# Reshaping a minibinder against a recombinase catalytic domain

The surface we are looking at is built from several helices, a short strand and the loops around them. It offers a binder aromatic and aliphatic side chains to lean on, interspersed with charged groups and exposed backbone. It belongs to our target, a resolvase/invertase-type recombinase catalytic domain-containing protein from Staphylococcaceae.

Here is the target sequence: MIIMKTAAIYLNEGNESQFGVSIEEQLDILTKIAKEKGYRIEKVYIDIEEHFITGYYPKLNELNSKIYNSDYDLVLFYKSFNMFHEIYDYLKQIEFCINSHVDVYSHMEFIDSTAGSEGFKFIHGLIATDDCL

And here is the starting design, a helical minibinder of 93 residues: GMLRVLKNVAKKLTKKEIEKMQKALEEQEADALKEVLEMLLKKVKEVEAEDKKLKASAKAIAEYIEKLIKENPASEDAMFFINLILNQALRAQ

Predicted complex (target, then binder):
Amino acid sequence: MIIMKTAAIYLNEGNESQFGVSIEEQLDILTKIAKEKGYRIEKVYIDIEEHFITGYYPKLNELNSKIYNSDYDLVLFYKSFNMFHEIYDYLKQIEFCINSHVDVYSHMEFIDSTAGSEGFKFIHGLIATDDCL
Amino acid sequence: GMLRVLKNVAKKLTKKEIEKMQKALEEQEADALKEVLEMLLKKVKEVEAEDKKLKASAKAIAEYIEKLIKENPASEDAMFFINLILNQALRAQ
């Protein structure tokens, strides 16, 4: 039985105001990457600029609920760091995806768990040792 | 531990150093990325010397930076590391 791998895309209008990359450009880039990797795009989640300003991300929260259930094989972000206040919280998001058996791609952060990029594994080690310090 | 070292390095970055990191990541030129990694290595070694509680963690991070320089300063792993520190520095502004 052949099962097609699925992906979800997350977009944030704050990237448009902060870095000049429109929602359309973010989607175009991530769509091409998902297709090149052989994934079917099942859903696109978009948080508006008002959410970025307030720090409340209802579509990210909805996506995270789906990630918790392993509902996608891959999630793609254009730029994800700015949604988190601290490195620790950001790395916890990445760890959350991996522990839920969901690959993660984040374009501007050079994260690609499907391609064997392993630098974030070193940083995951930082999370694992924090409780000892 | 290691997260504290990265945050301390980010705090040590000047505006010119931040701009250099941004340009290097934009252009993705190996020589420029190597120069950035060497600058970050210096900052990590300063943290190692300044804080005994962080000495072991700073040494581990220094070894990782040396590995990135030796293997491929333009690798995705190198760019991820540089970008993580850059974003932390920009957030603190």
């Amino acid at each position: 039985m052949i099962i097609m791998k699925t992906a979800a895309i997350y977009l944030n209008e704050g990237n448009e105001s902060q870095f000049g990359v429109s929602i359309e450009e973010q989607l175009d880039i991530l769509t091409k990457i998902a297709k090149e990797k052989g994934y079917r795009i099942e859903k696109v989640y978009i948080d508006i600029e008002e959410h970025f300003i307030t720090g409340y991300y209802p579509k990210l929260n909805e996506l995270n609920s789906k990630i918790y259930n392993s509902d996608y094989d891959l999630v793609l972000f254009y730029k994800s760091f700015n949604m988190f206040h601290e490195i620790y919280d950001y790395l916890k998001q990445i760890e959350f995806c991996i522990n839920s058996h969901v690959d993660v791609y984040s374009h501007m952060e050079f994260i690609d768990s499907t391609a064997g990029s392993e630098g974030f594994k070193f940083i995951h080690g930082l999370i694992a040792t924090d409780d000892c310090l | 531990g290691m997260l504290r070292v990265l945050k301390n390095v980010a705090k040590k970055l000047t505006k010119k150093e931040i701009e250099k990191m941004q340009k290097a990541l934009e252009e993705q030129e190996a020589d420029a990325l190597k120069e950035v990694l060497e600058m970050l290595l210096k900052k990590v070694k300063e943290v190692e010397a300044e804080d005994k509680k962080l000495k072991a963690s700073a040494k581990a991070i220094a070894e990782y930076i040396e590995k990135l320089i030796k293997e491929n300063p333009a690798s995705e792993d190198a760019m991820f590391f540089i970008n993580l520190i850059l974003n932390q520095a920009l957030r603190a502004q």

Nothing here is measured at the bench: the structures and the effects on binding are all computed predictions.

The binder meets the target mainly through helices 1 and 5, with additional contacts from helices 2 and 4. Each variant makes one change to the best design so far, which we will call the incumbent.

## 1. L25W

We begin in binder helix 2 with L25W, which is predicted to impair binding severely. The original leucine rests against Phe110 on the target's strand. With tryptophan there, the binder can no longer be placed reliably, so we have no new contacts to read. Possibly the double ring is too large for the space. We keep the starting design.

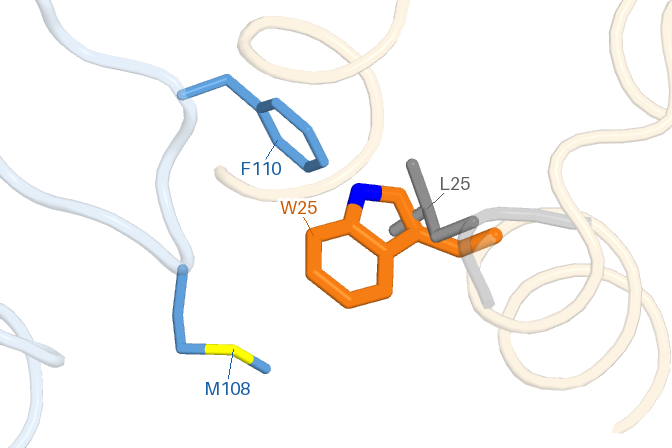
L25W beside target Met108 and Phe110, with the old side chain in gray, the new one in orange and target residues in blue. Throughout, dashed lines are the polar contacts of just the one model drawn; some don't hold up in repeat predictions, and the text doesn't count them.

## 2. R91A

With R91A, in helix 5, predicted affinity falls. Arginine hydrogen-bonds to the backbone of target Phe81 and Phe84, whereas alanine simply touches target His85. Over in helix 1, binder Leu6 gains a contact with target Ile87, and binder Leu3 loses target Tyr88. The likely cost is the missing backbone bonds, which a methyl group cannot make. Arginine stays.

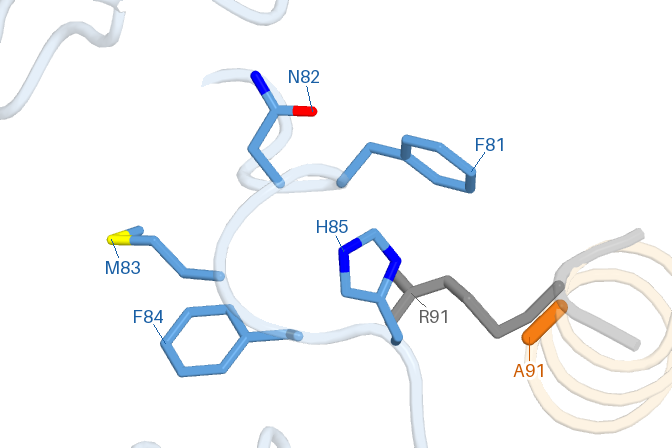
R91A with the target stretch from Phe81 to His85.

## 3. N83S

N83S, also in helix 5, is predicted to improve binding. Asparagine bonds to the backbone of target Met108 and lies against Phe110; serine sits against target Glu109 instead. Elsewhere, binder Leu84 trades target Phe81 for Tyr90 and Leu91, the backbone of binder Leu3 bonds to target Asp130, and binder Arg91 lets go of the target Phe81 backbone.

So a design can give up a hydrogen bond and still come out ahead, perhaps because a smaller side chain lets the helix settle differently. This variant becomes the incumbent.

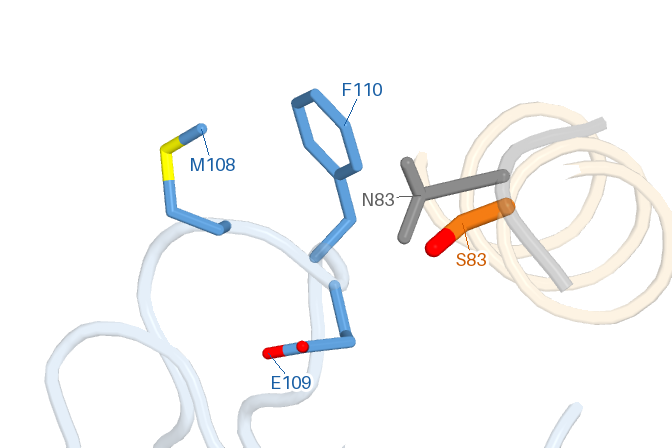
N83S next to target Met108, Glu109 and Phe110.

## 4. N87I

One turn along helix 5, N87I is predicted to be very harmful. Binder Asn87 hydrogen-bonds to target Lys79 while resting on target Phe81. Isoleucine has no polar group to offer the lysine, and it branches close to the backbone. Either feature could matter, but the variant yields no trustworthy arrangement of the complex, and we set it aside.

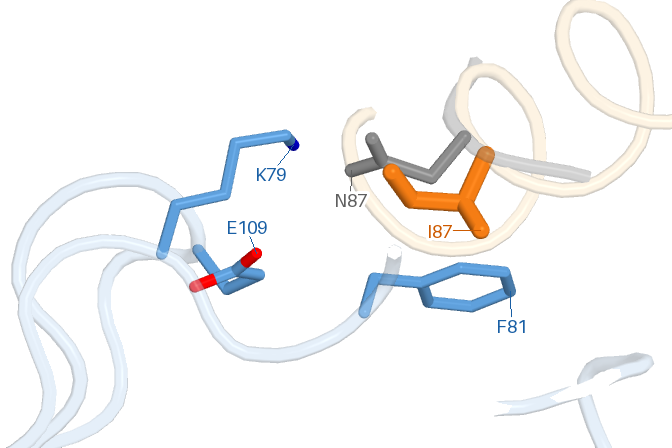
N87I laid onto the earlier design's pose, with target Lys79, Phe81 and Glu109.

## 5. N87L

Put leucine in the same place, N87L, and predicted affinity falls steeply. Again the binder's position on the target is uncertain. Leucine branches farther out and is comfortable in helices, so isoleucine's branching is unlikely to be the whole story. Neither side chain can reproduce the bond to target Lys79. The incumbent keeps its asparagine.

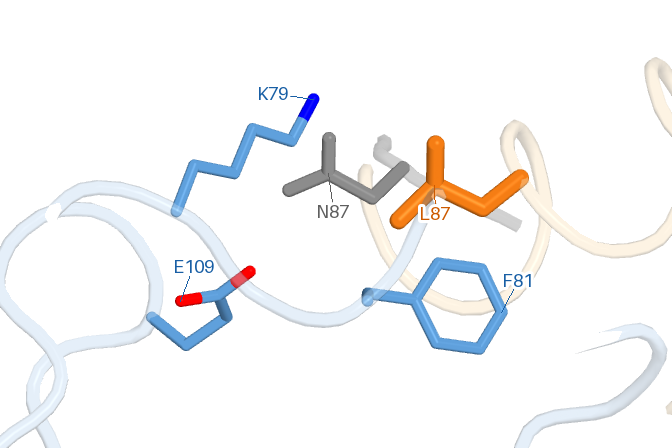
N87L near target Lys79, Phe81 and Glu109.

## 6. L6I

Now to helix 1, where L6I is predicted to boost binding. Leucine leans on target Ile87, while isoleucine meets target Leu126. Binder Met2 picks up target Gly125, binder Lys67 forms a salt bridge with target Glu118, and binder Arg91 recovers its bond to the target Phe81 backbone. In exchange, binder Leu3 loses its backbone bond to target Asp130, and binder Asp77 and Leu84 no longer pack against target Gly119 and Tyr90, respectively.

The two side chains are isomers, so the gain plausibly comes from shape and these scattered adjustments. We carry L6I forward with N83S.

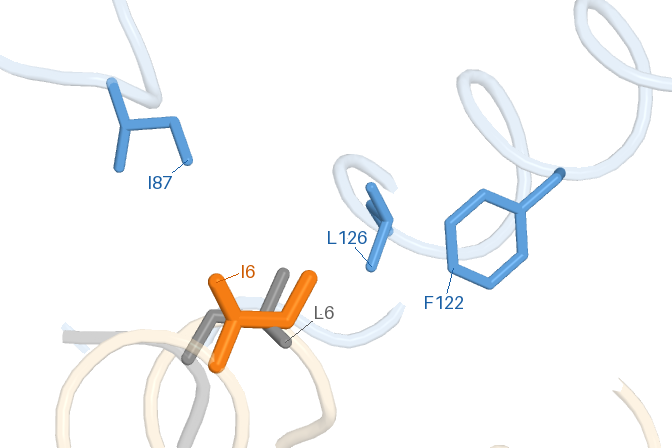
L6I among target Ile87, Phe122 and Leu126.

## 7. N87Q

N87Q, in helix 5, is predicted to diminish binding greatly. Glutamine retains the amide that asparagine presents to target Lys79, on a chain one carbon longer, yet no dependable binding geometry emerges. Polarity alone is apparently insufficient: the site by target Lys79 and Phe81 seems to need the amide at a particular reach. The incumbent stands.

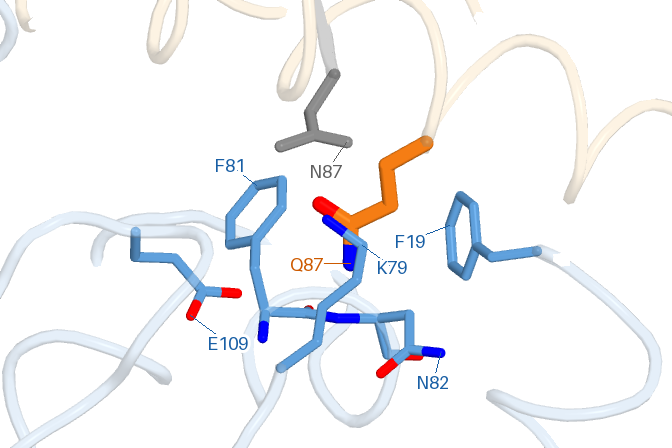
N87Q with target Phe19, Lys79, Phe81, Asn82 and Glu109.

## 8. E76Q

With E76Q, near the start of helix 5, predicted affinity rises. In the incumbent, binder Glu76 puts its negative charge close to that of target Asp112. Glutamine has nearly the same shape but is neutral, and it nestles against both Asp112 and Phe110 of the target. Relief of charge repulsion is the natural reading. E76Q joins N83S and L6I in the incumbent.

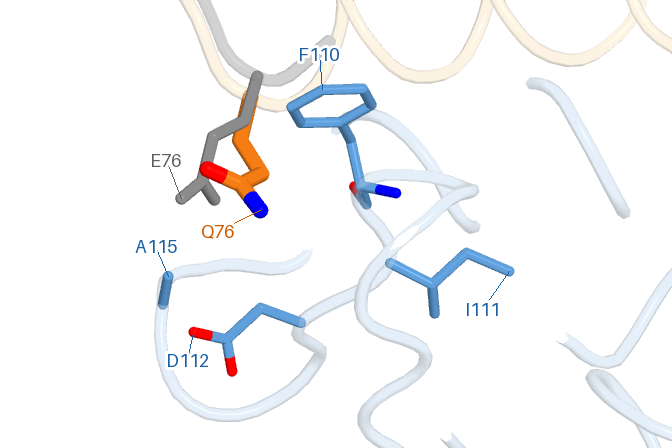
E76Q beside target Phe110, Ile111, Asp112 and Ala115.

## 9. R91E

R91E reverses a charge near the end of helix 5 and is predicted to be harmful. Arginine now bonds to the backbone of target Phe81, Phe84 and His85, and lies against Phe81 and His85. Glutamate preserves that packing and hydrogen-bonds to His85, but it cannot donate to backbone carbonyls.

Binder Lys7 and Gln88 gain contacts with target Ile87, as does binder Leu84 with target Leu91. These seem not to compensate for arginine's backbone bonds, and the change is dropped.

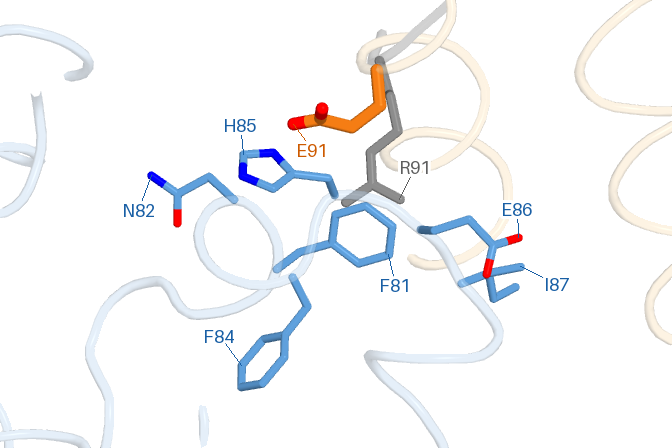
R91E with target Phe81, Asn82 and Phe84 through Ile87.

## 10. R91M

Methionine at that position, R91M, is predicted to impair binding. This is a clean comparison: the long, flexible side chain still lies against target Phe81 and His85, but the hydrogen bonds are gone. We can infer that arginine's polar tip supplies something its hydrocarbon stem does not. We stay with the incumbent.

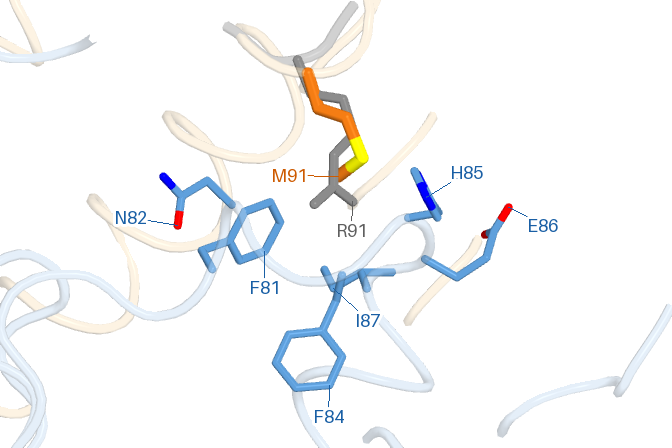
R91M beside target Phe81, Phe84, His85 and their neighbors.

## 11. I6K

Back in helix 1, I6K makes predicted affinity fall sharply. In the incumbent, binder Ile6 only grazes target Ile87 and Leu126, and with lysine the complex has no reliable placement. A reasonable guess is that a charge is costly between these hydrophobic side chains. Light contact need not mean that a position is free to vary. Isoleucine remains.

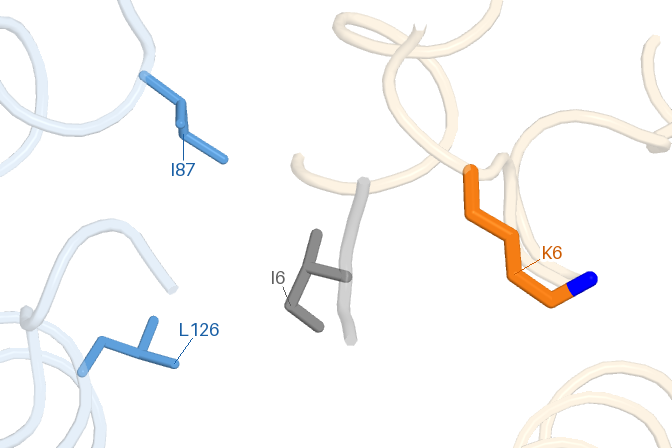
I6K superimposed on the earlier design's pose, with target Ile87 and Leu126.

## 12. N87L

N87L returns, now on an incumbent that also carries L6I and E76Q, and is predicted to diminish binding. The setback is less severe than before, and this time we can read the contacts. Leucine touches target Phe81 and Glu109, but the bond to target Lys79 is absent. The background appears to alter the size of the penalty without reversing it, so asparagine stays.

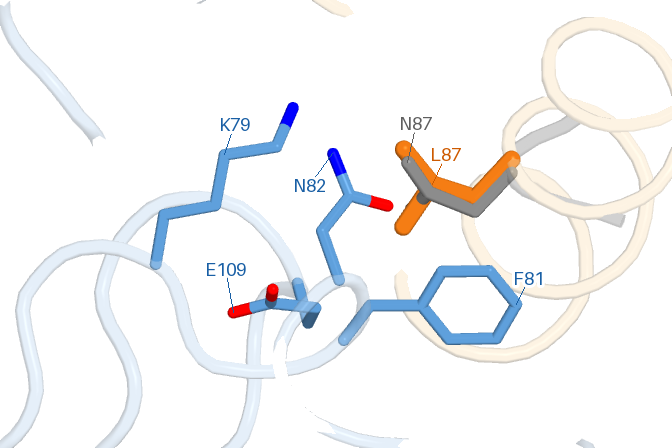
N87L with target Lys79, Phe81, Asn82 and Glu109.

## 13. N87W

A much larger residue at the same site, N87W, is predicted to be harmful. Tryptophan spreads over target Phe19, Lys79, Phe81 and Met108, and bonds to the Met108 backbone. For all that coverage, it lacks asparagine's hydrogen bond to Lys79. A short, well-placed polar group seems to be worth more here than extra surface. The incumbent is unchanged.

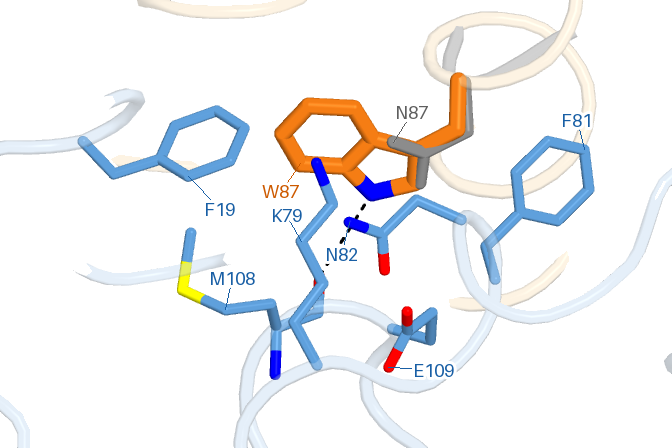
N87W among target Phe19, Lys79, Phe81, Asn82, Met108 and Glu109.

## 14. G1R

At the binder's amino terminus, G1R is predicted to impair binding badly. Glycine makes a backbone-to-backbone hydrogen bond with target Thr129. Arginine loses it and merely brushes target Asp131 and Cys132, although binder Asp77 regains its packing against target Gly119. Glycine's small size and flexibility may be what lets the two backbones meet. We keep it.

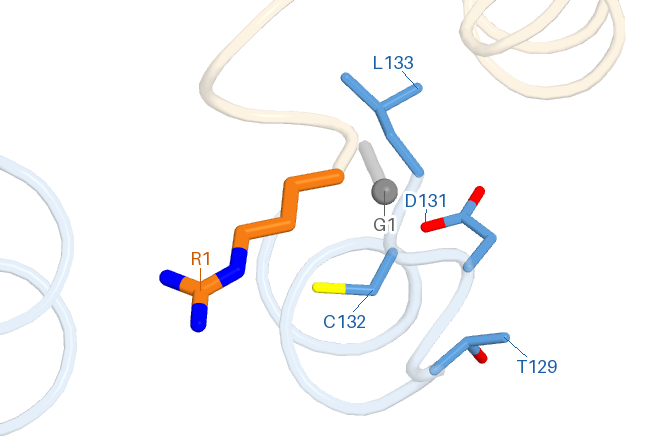
G1R near target Thr129, Asp131, Cys132 and Leu133.

## 15. S83T

S83T, in helix 5, is predicted to be harmless, leaving binding about where it was. Threonine rests against target Glu109 just as serine does, and binder Leu84 picks up target Tyr90. The site appears to accept either small hydroxyl-bearing residue. With no clear gain, the incumbent retains serine.

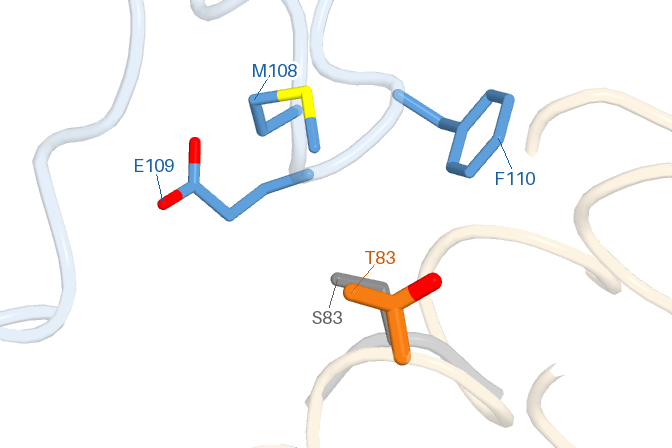
S83T alongside target Met108, Glu109 and Phe110.

## 16. L3Y

With L3Y, in helix 1, predicted affinity falls a long way. Leucine spans target Ile87, Tyr88 and Leu126. Tyrosine keeps Ile87 and Tyr88, bonds to the Tyr88 backbone and uses its own backbone to bond to target Asp130, but it loses Leu126. Meanwhile, binder Ser83 gains target Phe110, and binder Arg91 stops packing against target His85.

Leucine may fit better as a hydrophobic bridge between two target helices, though the contacts alone hardly explain so large a drop. The change is not kept.

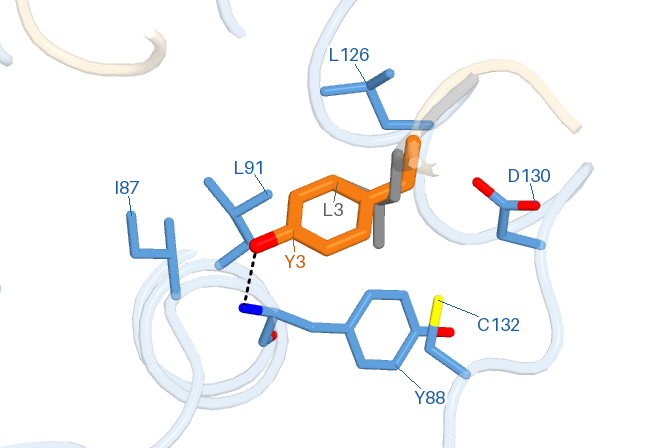
L3Y with target Ile87, Tyr88, Leu91, Leu126, Asp130 and Cys132.

## 17. R91Q

R91Q, in helix 5, is predicted to diminish binding. Glutamine can donate hydrogen bonds, and it holds on to the target Phe84 backbone while still touching target Phe81. It loses the backbone bonds to target Phe81 and His85, along with the His85 packing. Arginine's longer reach and broad, positively charged tip probably serve this stretch better, and it stays.

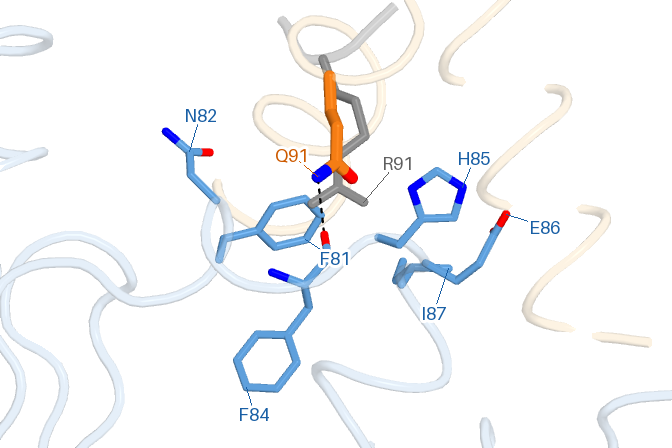
R91Q facing target Phe81, Phe84, His85 and nearby residues.

## 18. L25I

In helix 2, L25I leaves predicted affinity essentially unchanged. Isoleucine takes over leucine's contact with target Phe110, while binder Arg91 loses its packing against target His85. Taken with the tryptophan variant, this suggests that size matters more here than the position of the branch. The incumbent keeps leucine.

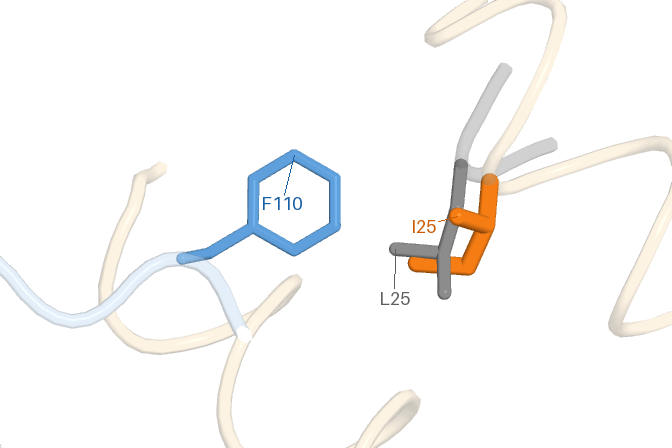
L25I against target Phe110.

## The resulting design

The best design overall carries L6I, E76Q and N83S. It is predicted to bind far better than the starting design, and its interface is modelled with confidence.

Here is its sequence: GMLRVIKNVAKKLTKKEIEKMQKALEEQEADALKEVLEMLLKKVKEVEAEDKKLKASAKAIAEYIEKLIKENPASQDAMFFISLILNQALRAQ

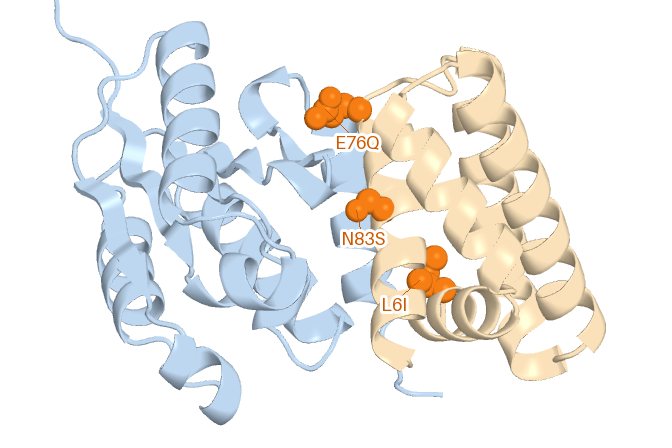
The whole final complex, with the target in pale blue, the binder in pale orange and the side chains that differ from the start as orange spheres.

## What this target wants from a binder

Along binder helix 5, the predictions favor precisely placed polar groups: asparagine at 87 for target Lys79, and arginine at 91 for the backbone of target Phe81, Phe84 and His85. They prefer a small serine or threonine at 83, and neutral glutamine over glutamate at 76, beside target Asp112. Binder Met79, Phe80, Phe81 and Leu84 add hydrophobic contacts in the model, though no variant tests them.

Elsewhere on the binder, the predictions favor glycine at 1, next to target Thr129, and medium-sized aliphatic side chains against the hydrophobic patches. That means leucine at 3 and isoleucine at 6, near target Ile87 and Leu126, and leucine or isoleucine at 25, on target Phe110.

They argue against large aromatic residues at binder positions 3 and 25, arginine at 1 and lysine at 6. And at 87 and 91, they consistently disfavor giving up the original hydrogen bonds, even when the replacement touches more of the target.